Minibinder variants against a Bacillaceae Post-SET domain-containing protein

The target is a Post-SET domain-containing protein from Bacillaceae, possibly a single domain of it. Its sequence is: MENFPLLIDVLPTLSNRIKDYFISKSEFELANQVDNLQIKGLCECGDPDCGSFYLSQNVDNEDKLEFFSFEGIGTIEVYKGKIGFIEVFPSSEGYQIRSILKKEGFSY

The starting design is an 86-residue minibinder: NPNGSPHMSVELAIREVTWIEMSMTEVTIQIIDILVFGDPGSAAGKAELAKLTKHFNSWFGKYKRYRLALQAAKEEEAERKRKKNQ

Folding the sequences together gives this model.
């Protein structure tokens, strides 16, 4: 049985910025999810500088997808009101995030 | 409403879609290189093609999602312009 780590434990600075972002947008139900989010896996796009990762295993075909532009970093994808994916396109920030996730044992 | 309506500007959506298209093109070129100039039937060739197919499918999933975001952004912009012209 897999034991997925909490986002707040692995990427605490990013986790708090996401929470603060949703608070600033008055998206309090989304902000309240953040402390319980588990990292489920790395993006499988193949780019070593991609910092994207899954917070849900069921993100690929749900209706009610919403995008939140997370200024200066990337995009937060919300599926039926649940935070499911963080998109950080290839970049130096993406590389840093990916390196941290690899140290936690994630691979693709 | 300031209650955090999801939004992505048309300009940002176009940038993201363009980046995704370029990334898919790069993966496609790598696949073609193996099929045309490599040894696609070997164990190594089959493994590399499977990996590249997974990479492509990941980008293509992003492409589909961001094309919907672009379409929605364009509709929102068009609606704002109609209201301003009243």
């Amino acid at each position: 049985m897999e034991n997925f780590p909490l986002l707040i434990d692995v990427l605490p600075t990013l986790s708090n910025r996401i929470k603060d972002y949703f608070i600033s947008k008055s998206e309090f139900e989304l902000a309240n999810q953040v402390d319980n989010l588990q990292i489920k896996g790395l993006c499988e796009c193949g780019d070593p500088d991609c910092g994207s990762f899954y917070l849900s295993q069921n993100v690929d075909n749900e209706d009610k997808l919403e995008f939140f532009s997370f200024e200066g970093i990337g995009t937060i994808e919300v599926y039926k009101g649940k935070i499911g994916f963080i998109e950080v396109f290839p970049s130096s920030e993406g590389y840093q995030i990916r390196s941290i996730l690899k140290k936690e044992g994630f691979s693709y | 409403n300031p209650n955090g309506s999801p939004h992505m500007s048309v300009e940002l959506a176009i940038r993201e879609v363009t980046w995704i298209e370029m990334s898919m093109t790069e993966v496609t070129i790598q696949i073609i290189d193996i099929l045309v100039f490599g040894d696609p039937g070997s164990a190594a060739g089959k493994a590399e093609l499977a990996k590249l197919t997974k990479h492509f499918n990941s980008w293509f999933g992003k492409y589909k999602r961001y094309r919907l975001a672009l379409q929605a952004a364009k509709e929102e912009e068009a609606e704002r312009k109609r209201k301003k012209n009243q």

The site on the target spans strands carrying L65 to S69, T75, E77, Y79 and E87, and loops carrying C43 to G46, F89 and P90. The binder faces it with an N-terminal loop and two helices. All structures and effects on binding here are computed, and none has been tested by experiment. Swaps are always in the binder, and target residues are labelled as such.

The first round makes E16I in helix 1, where the glutamate rests against target F89. For this variant, predicted affinity improves, and the swap is kept. Isoleucine meets the same ring, and a nonpolar side chain probably suits that surface better than a carboxylate, which prefers water.

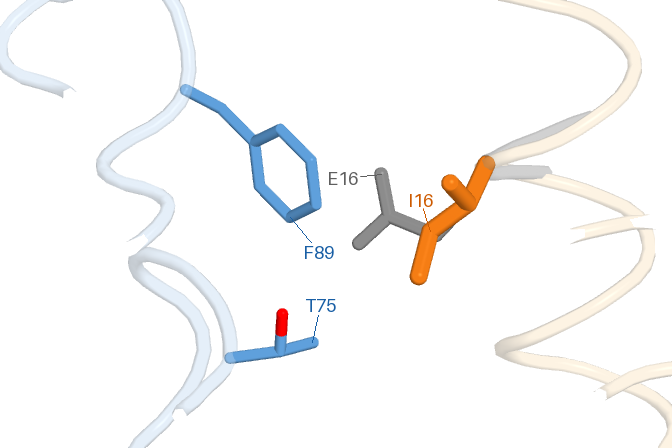
E16I beside target T75 and F89, with the old side chain gray, the new one orange and target residues blue. The close-ups each come from a single predicted structure, whose polar contacts are dashed; only those that persist from model to model count as bonds in the text.

Next is S5K in the N-terminal loop, where serine grazes target E66. If it is made, binding is likely to be comparable, so it is not kept. The lysine finds no lasting partner, which may be why its charge adds nothing.

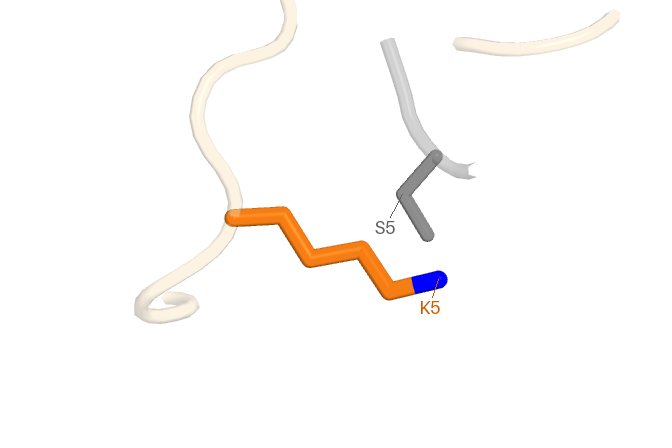
S5K, with the old binder laid onto the new pose and no target residue near enough to draw.

S58V replaces a helix 2 serine that lies against target E44 and C45 and hydrogen bonds to the latter's backbone. Binding is expected to increase over the best design so far, and the swap is kept. Valine gives up the bond but covers both residues, while binder I20, W59 and Y66 gain contact with target F89. Better nonpolar packing seems to outweigh the loss.

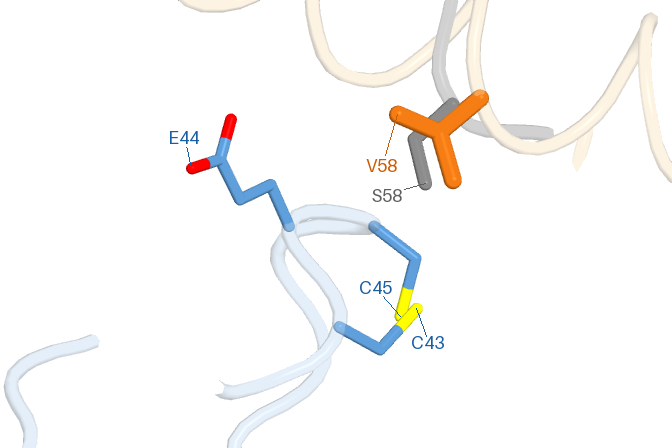
S58V beside target C43, E44 and C45.

The next round combines P6H, H55I, Y66E and A69W. P6 grazes target F67, and in helix 2, H55 meets target C45 and G46, A69 meets target F67, and Y66 lies against target F67, T75 and F89 while hydrogen bonding to target T75 and E77. Following these swaps, predicted binding is greatly reduced, and they are dropped. No reliable bound arrangement emerges, so contacts cannot explain the loss. A glutamate near target E77 or a bulky tryptophan against target F67 could contribute.

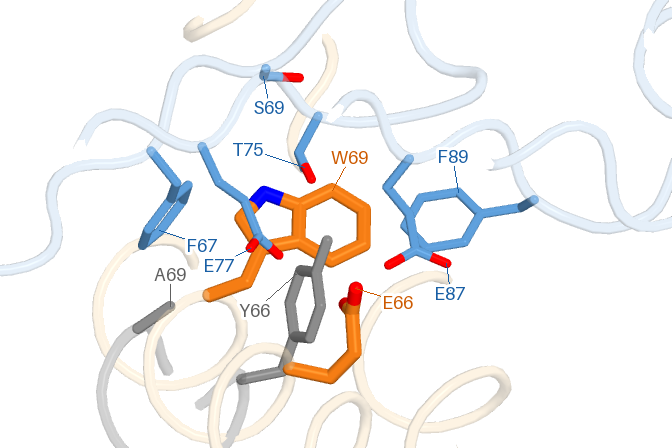
Y66E and A69W among target F67, S69, T75, E77, E87 and F89.

P6I alone changes the loop proline that grazes target F67. In the model, this variant looks neither better nor worse than the best design so far, and proline stays. Binder S5 gains contact with target E66, but isoleucine still only skims the ring and probably buries little surface.

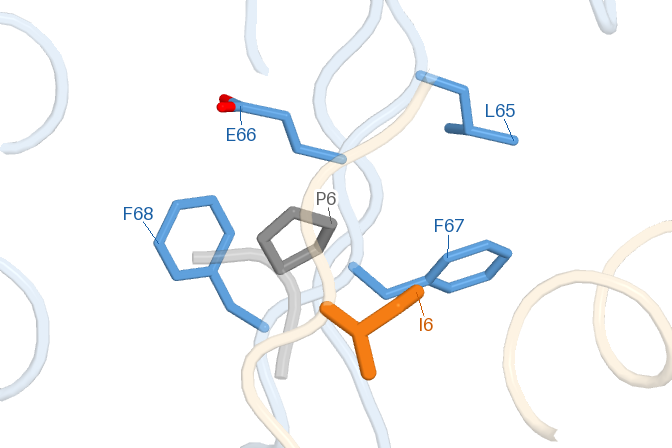
P6I near target L65, E66, F67 and F68.

G4V changes a loop glycine that has no lasting target contact. If you make this swap, predicted binding goes up sharply, and it is carried forward. Valine settles against target F67, and binder N3 and S5 form backbone hydrogen bonds with target L65. Binder H7 loses its backbone bonds to target F67 and S69, and Y66 leaves target F89. Valine favors an extended backbone, so it may help the loop pair with the target strand while also covering the ring.

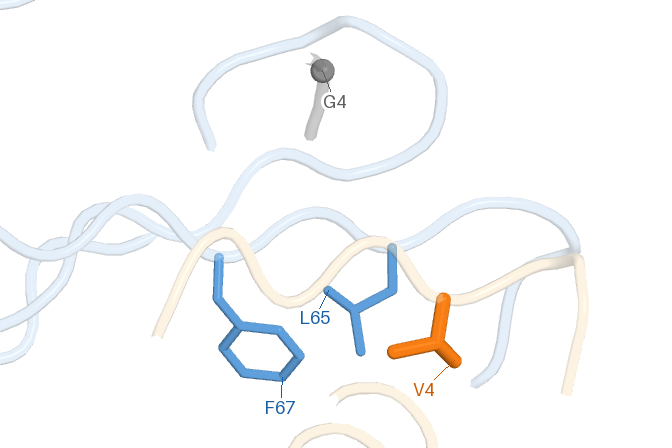
G4V beside target L65 and F67, with the old binder laid onto the new pose.

Y66G removes a helix 2 side chain that now touches target F67 and E77 and hydrogen bonds to the latter. For this variant, computed affinity declines, so tyrosine stays. Glycine holds no contact, and binder R65 loses a salt bridge to target E87. New contacts from binder H7 and W19 apparently cannot replace the ring, and glycine may also loosen the helix.

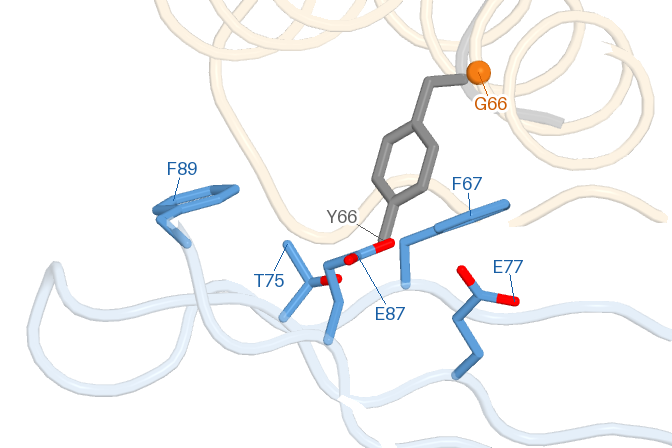
Y66G among target F67, T75, E77, E87 and F89.

S5K, P6A, W19Y and R65K come together. S5 pairs with the backbone of target L65 and F67, P6 grazes target F67, and W19 in helix 1 covers target F89 and P90. R65 in helix 2 touches target L65 and F67, forms salt bridges with target E77 and E87, and hydrogen bonds to target Y79. If these swaps are made, binding is predicted to be better, and all are kept. K5 and Y19 preserve the old contacts, and A6 remains peripheral. K65 retains target F67, E77 and Y79 but lets go of the rest. The contacts do not explain the gain, and no single swap can be credited.

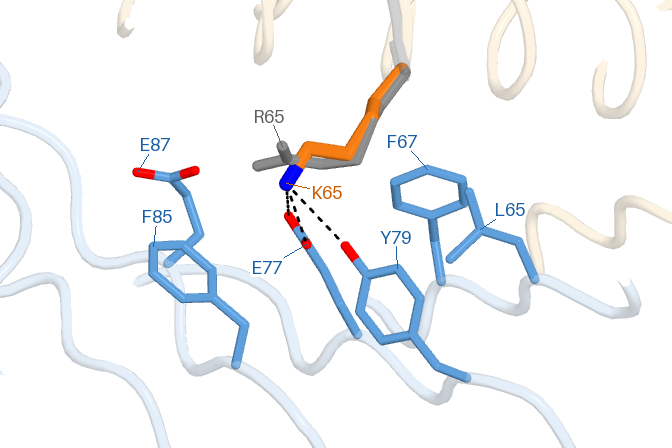
R65K among target L65, F67, E77, Y79, F85 and E87.

A50K alters a helix 2 alanine with no lasting target contact. Binding is expected to stay level with the best design so far, and the swap is left out. Binder K54 loses its packing against target E44, and the new lysine engages nothing, probably because it lies outside the interface.

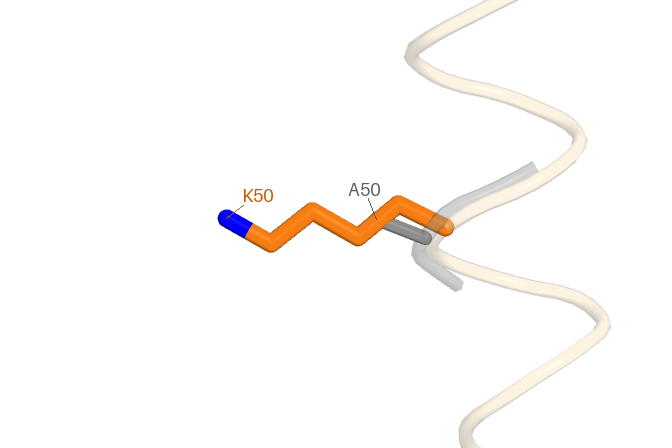
A50K, with no target residue near enough to draw.

Another round makes V4S, H7Q, K54A and A69L. V4 and A69 touch target F67, H7 meets target F67 and F68 and hydrogen bonds to target E66, and K54 forms a salt bridge with target E44. Following these swaps, modelled binding is much reduced, and they are dropped. L69 still reaches target F67, but S4 and Q7 only skim the strand, A54 touches nothing, and binder N3 and K5 lose their backbone pairing. Release of the loop is a plausible cause, consistent with G4V, though this round does not isolate it.

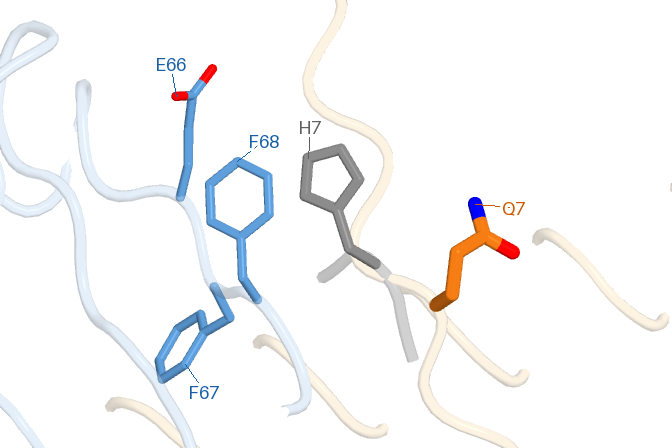
H7Q beside target E66, F67 and F68.

K5M, I20F, H55M and Y66N follow. K5 pairs with the target strand, and I20 in helix 1 touches target F89. H55 meets target C45, G46 and Y108, hydrogen bonding to the last, while Y66 engages target F67, T75 and E77. In the model, this variant looks like a worse binder than the best design so far, and it is set aside. M5 keeps the pairing and F20 adds target E87, but M55 loses target Y108, N66 only grazes target F67, and binder W59 leaves target F89 and P90. Losing the tyrosine may contribute, as with Y66G.

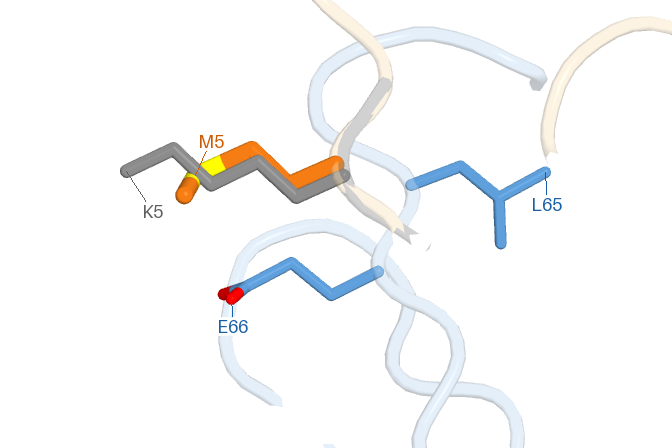
K5M beside target L65 and E66.

The next set is Y19F, H55Y, K65R and A69L. Y19 covers target F89 and P90, H55 meets target C45, G46 and Y108, K65 engages target F67, E77 and Y79, and A69 touches target F67. If you make these swaps, predicted binding goes down, so none is kept. F19 and L69 hold the same partners, while Y55 loses target Y108. R65 adds a salt bridge to target E87 but leaves target F67 and Y79. Those losses may outweigh the extra charge pair, though the causes cannot be separated.

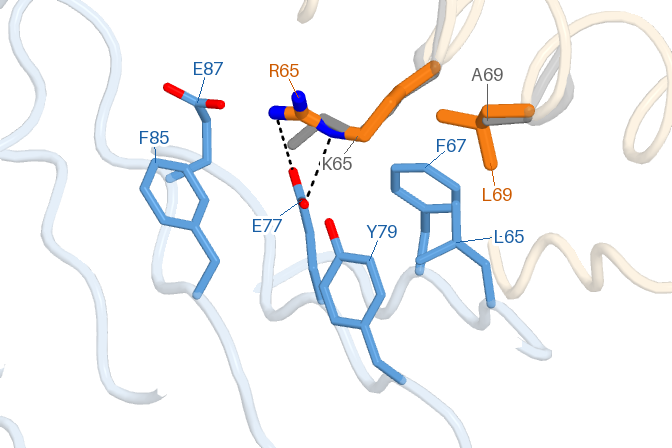
K65R and A69L among target L65, F67, E77, Y79, F85 and E87.

H7S, V58W, W59Y and Y66K are tried together. H7 lies along target E66 to F68, V58 covers target E44 and C45, and Y66 engages target F67, T75 and E77. W59 hydrogen bonds to the backbone of target C45 and touches target F89 and P90. For this variant, predicted affinity declines, and it is dropped. S7 pairs with the target strand, W58 adds target C43 and Y54, and K66 forms salt bridges with target E77 and E87. However, K66 no longer covers target F67, Y59 keeps only its packing against target C45, and binder I20 leaves target F89. The new polar contacts seem a poor trade for aromatic packing.

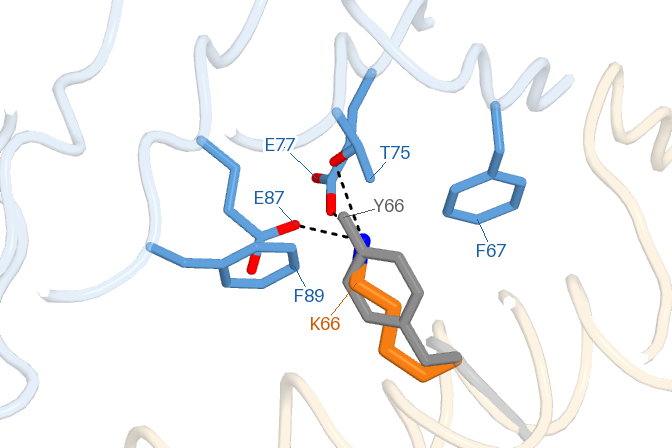
Y66K among target F67, T75, E77, E87 and F89.

K5I changes the loop lysine that touches target E66 and pairs with the backbone of target L65 and F67. If it is made, predicted binding is comparable, and lysine stays. Isoleucine keeps all these contacts, and binder H7 gains backbone bonds to target F67 and S69. The backbone appears to matter more than charge at position 5.

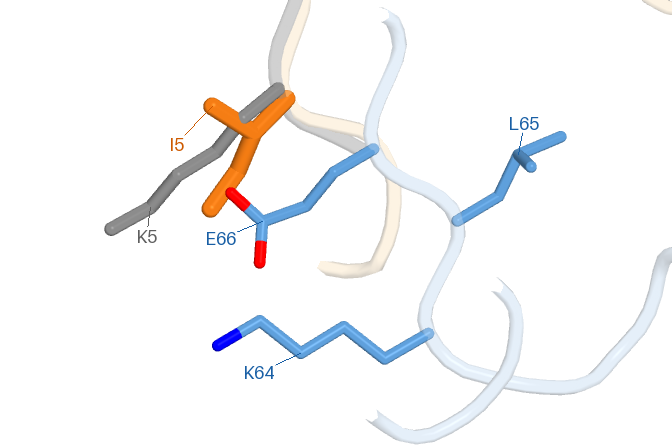
K5I beside target K64, L65 and E66.

A6E replaces a loop alanine that skims target F67 and F68. Binding is expected to decrease relative to the best design so far, so alanine stays. Glutamate only grazes target F67, and binder H55 loses its hold on target Y108. Repulsion from this acidic site is possible, but the local contacts give no clear explanation.

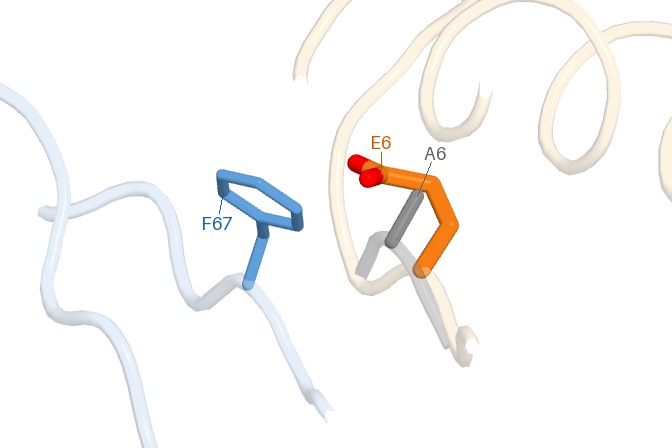
A6E near target F67.

K54G removes the helix 2 lysine that forms a salt bridge with target E44. Following this swap, computed binding is essentially unaltered, and it is not adopted. Glycine makes no contact, which suggests the bridge is worth little, as is common for charge pairs exposed to water.

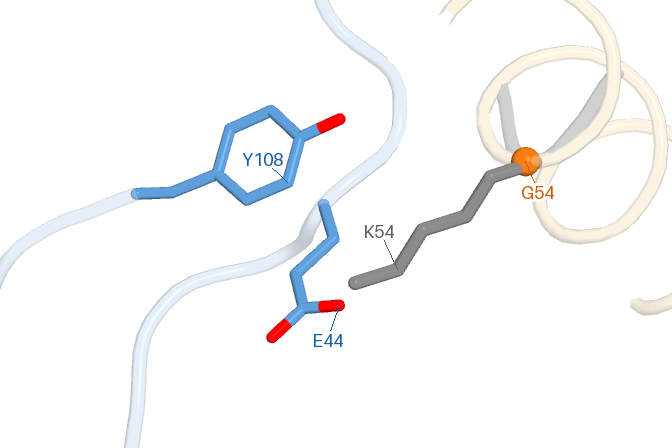
K54G near target E44 and Y108.

N3Y changes a loop residue whose backbone hydrogen bonds to target L65. The modelled variant looks no stronger or weaker than the best design so far, and asparagine stays. Tyrosine keeps the bond and adds contact with target K64, so this position too probably works mainly through its backbone.

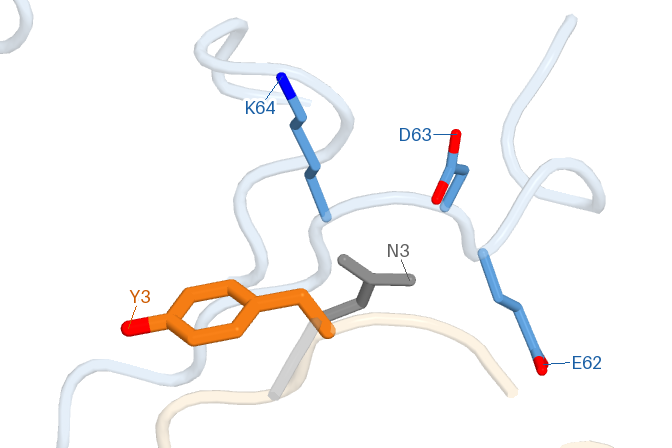
N3Y beside target E62, D63 and K64.

H55F replaces the histidine that lies against target C45, G46 and Y108 and hydrogen bonds to the last. If you make this swap, predicted binding stays put, and histidine is retained. Phenylalanine covers the same residues without the bond, suggesting that a well-fitting ring is enough.

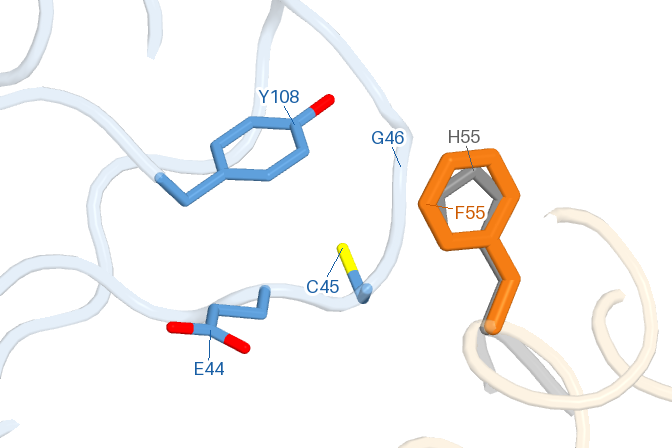
H55F among target E44, C45, G46 and Y108.

The best design overall carries G4V, S5K, P6A, E16I, W19Y, S58V and R65K, and is predicted to bind far better than the start. Its sequence is: NPNVKAHMSVELAIRIVTYIEMSMTEVTIQIIDILVFGDPGSAAGKAELAKLTKHFNVWFGKYKKYRLALQAAKEEEAERKRKKNQ

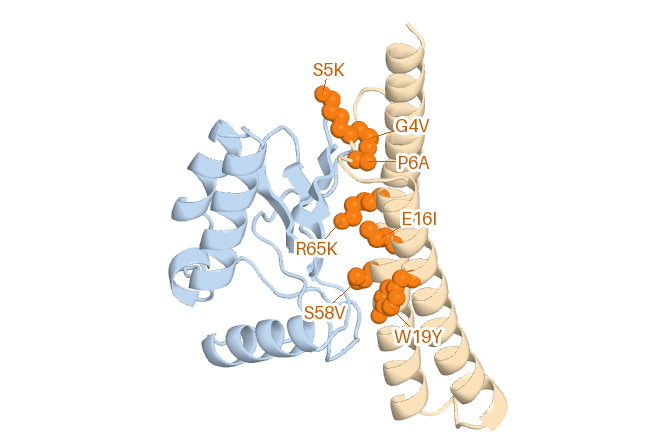
The final complex, with the target pale blue, the binder pale orange and side chains that differ from the start as orange spheres.

The predictions favor a binder that covers target F67 and F89 with nonpolar side chains and pairs its N-terminal loop with the target strand. In that loop, they favor valine at position 4, while positions 3 and 5 supply backbone bonds and tolerate other side chains. In helix 1, they favor isoleucine at 16, with Y19 and I20 sharing target F89. In helix 2, they favor valine at 58, histidine or phenylalanine at 55, and tyrosine at 66. The best design also keeps W59 between target C45 and F89, and K62 and K65 opposite target E87 and E77, though none of these is tested alone.

The predictions disfavor glutamate at binder position 6 or 16 and glycine at 4 or 66. Residues larger than alanine at 69 appear only in poorer combinations, so they call for caution. Extra salt bridges seem not to repay lost packing against the target's aromatic rings.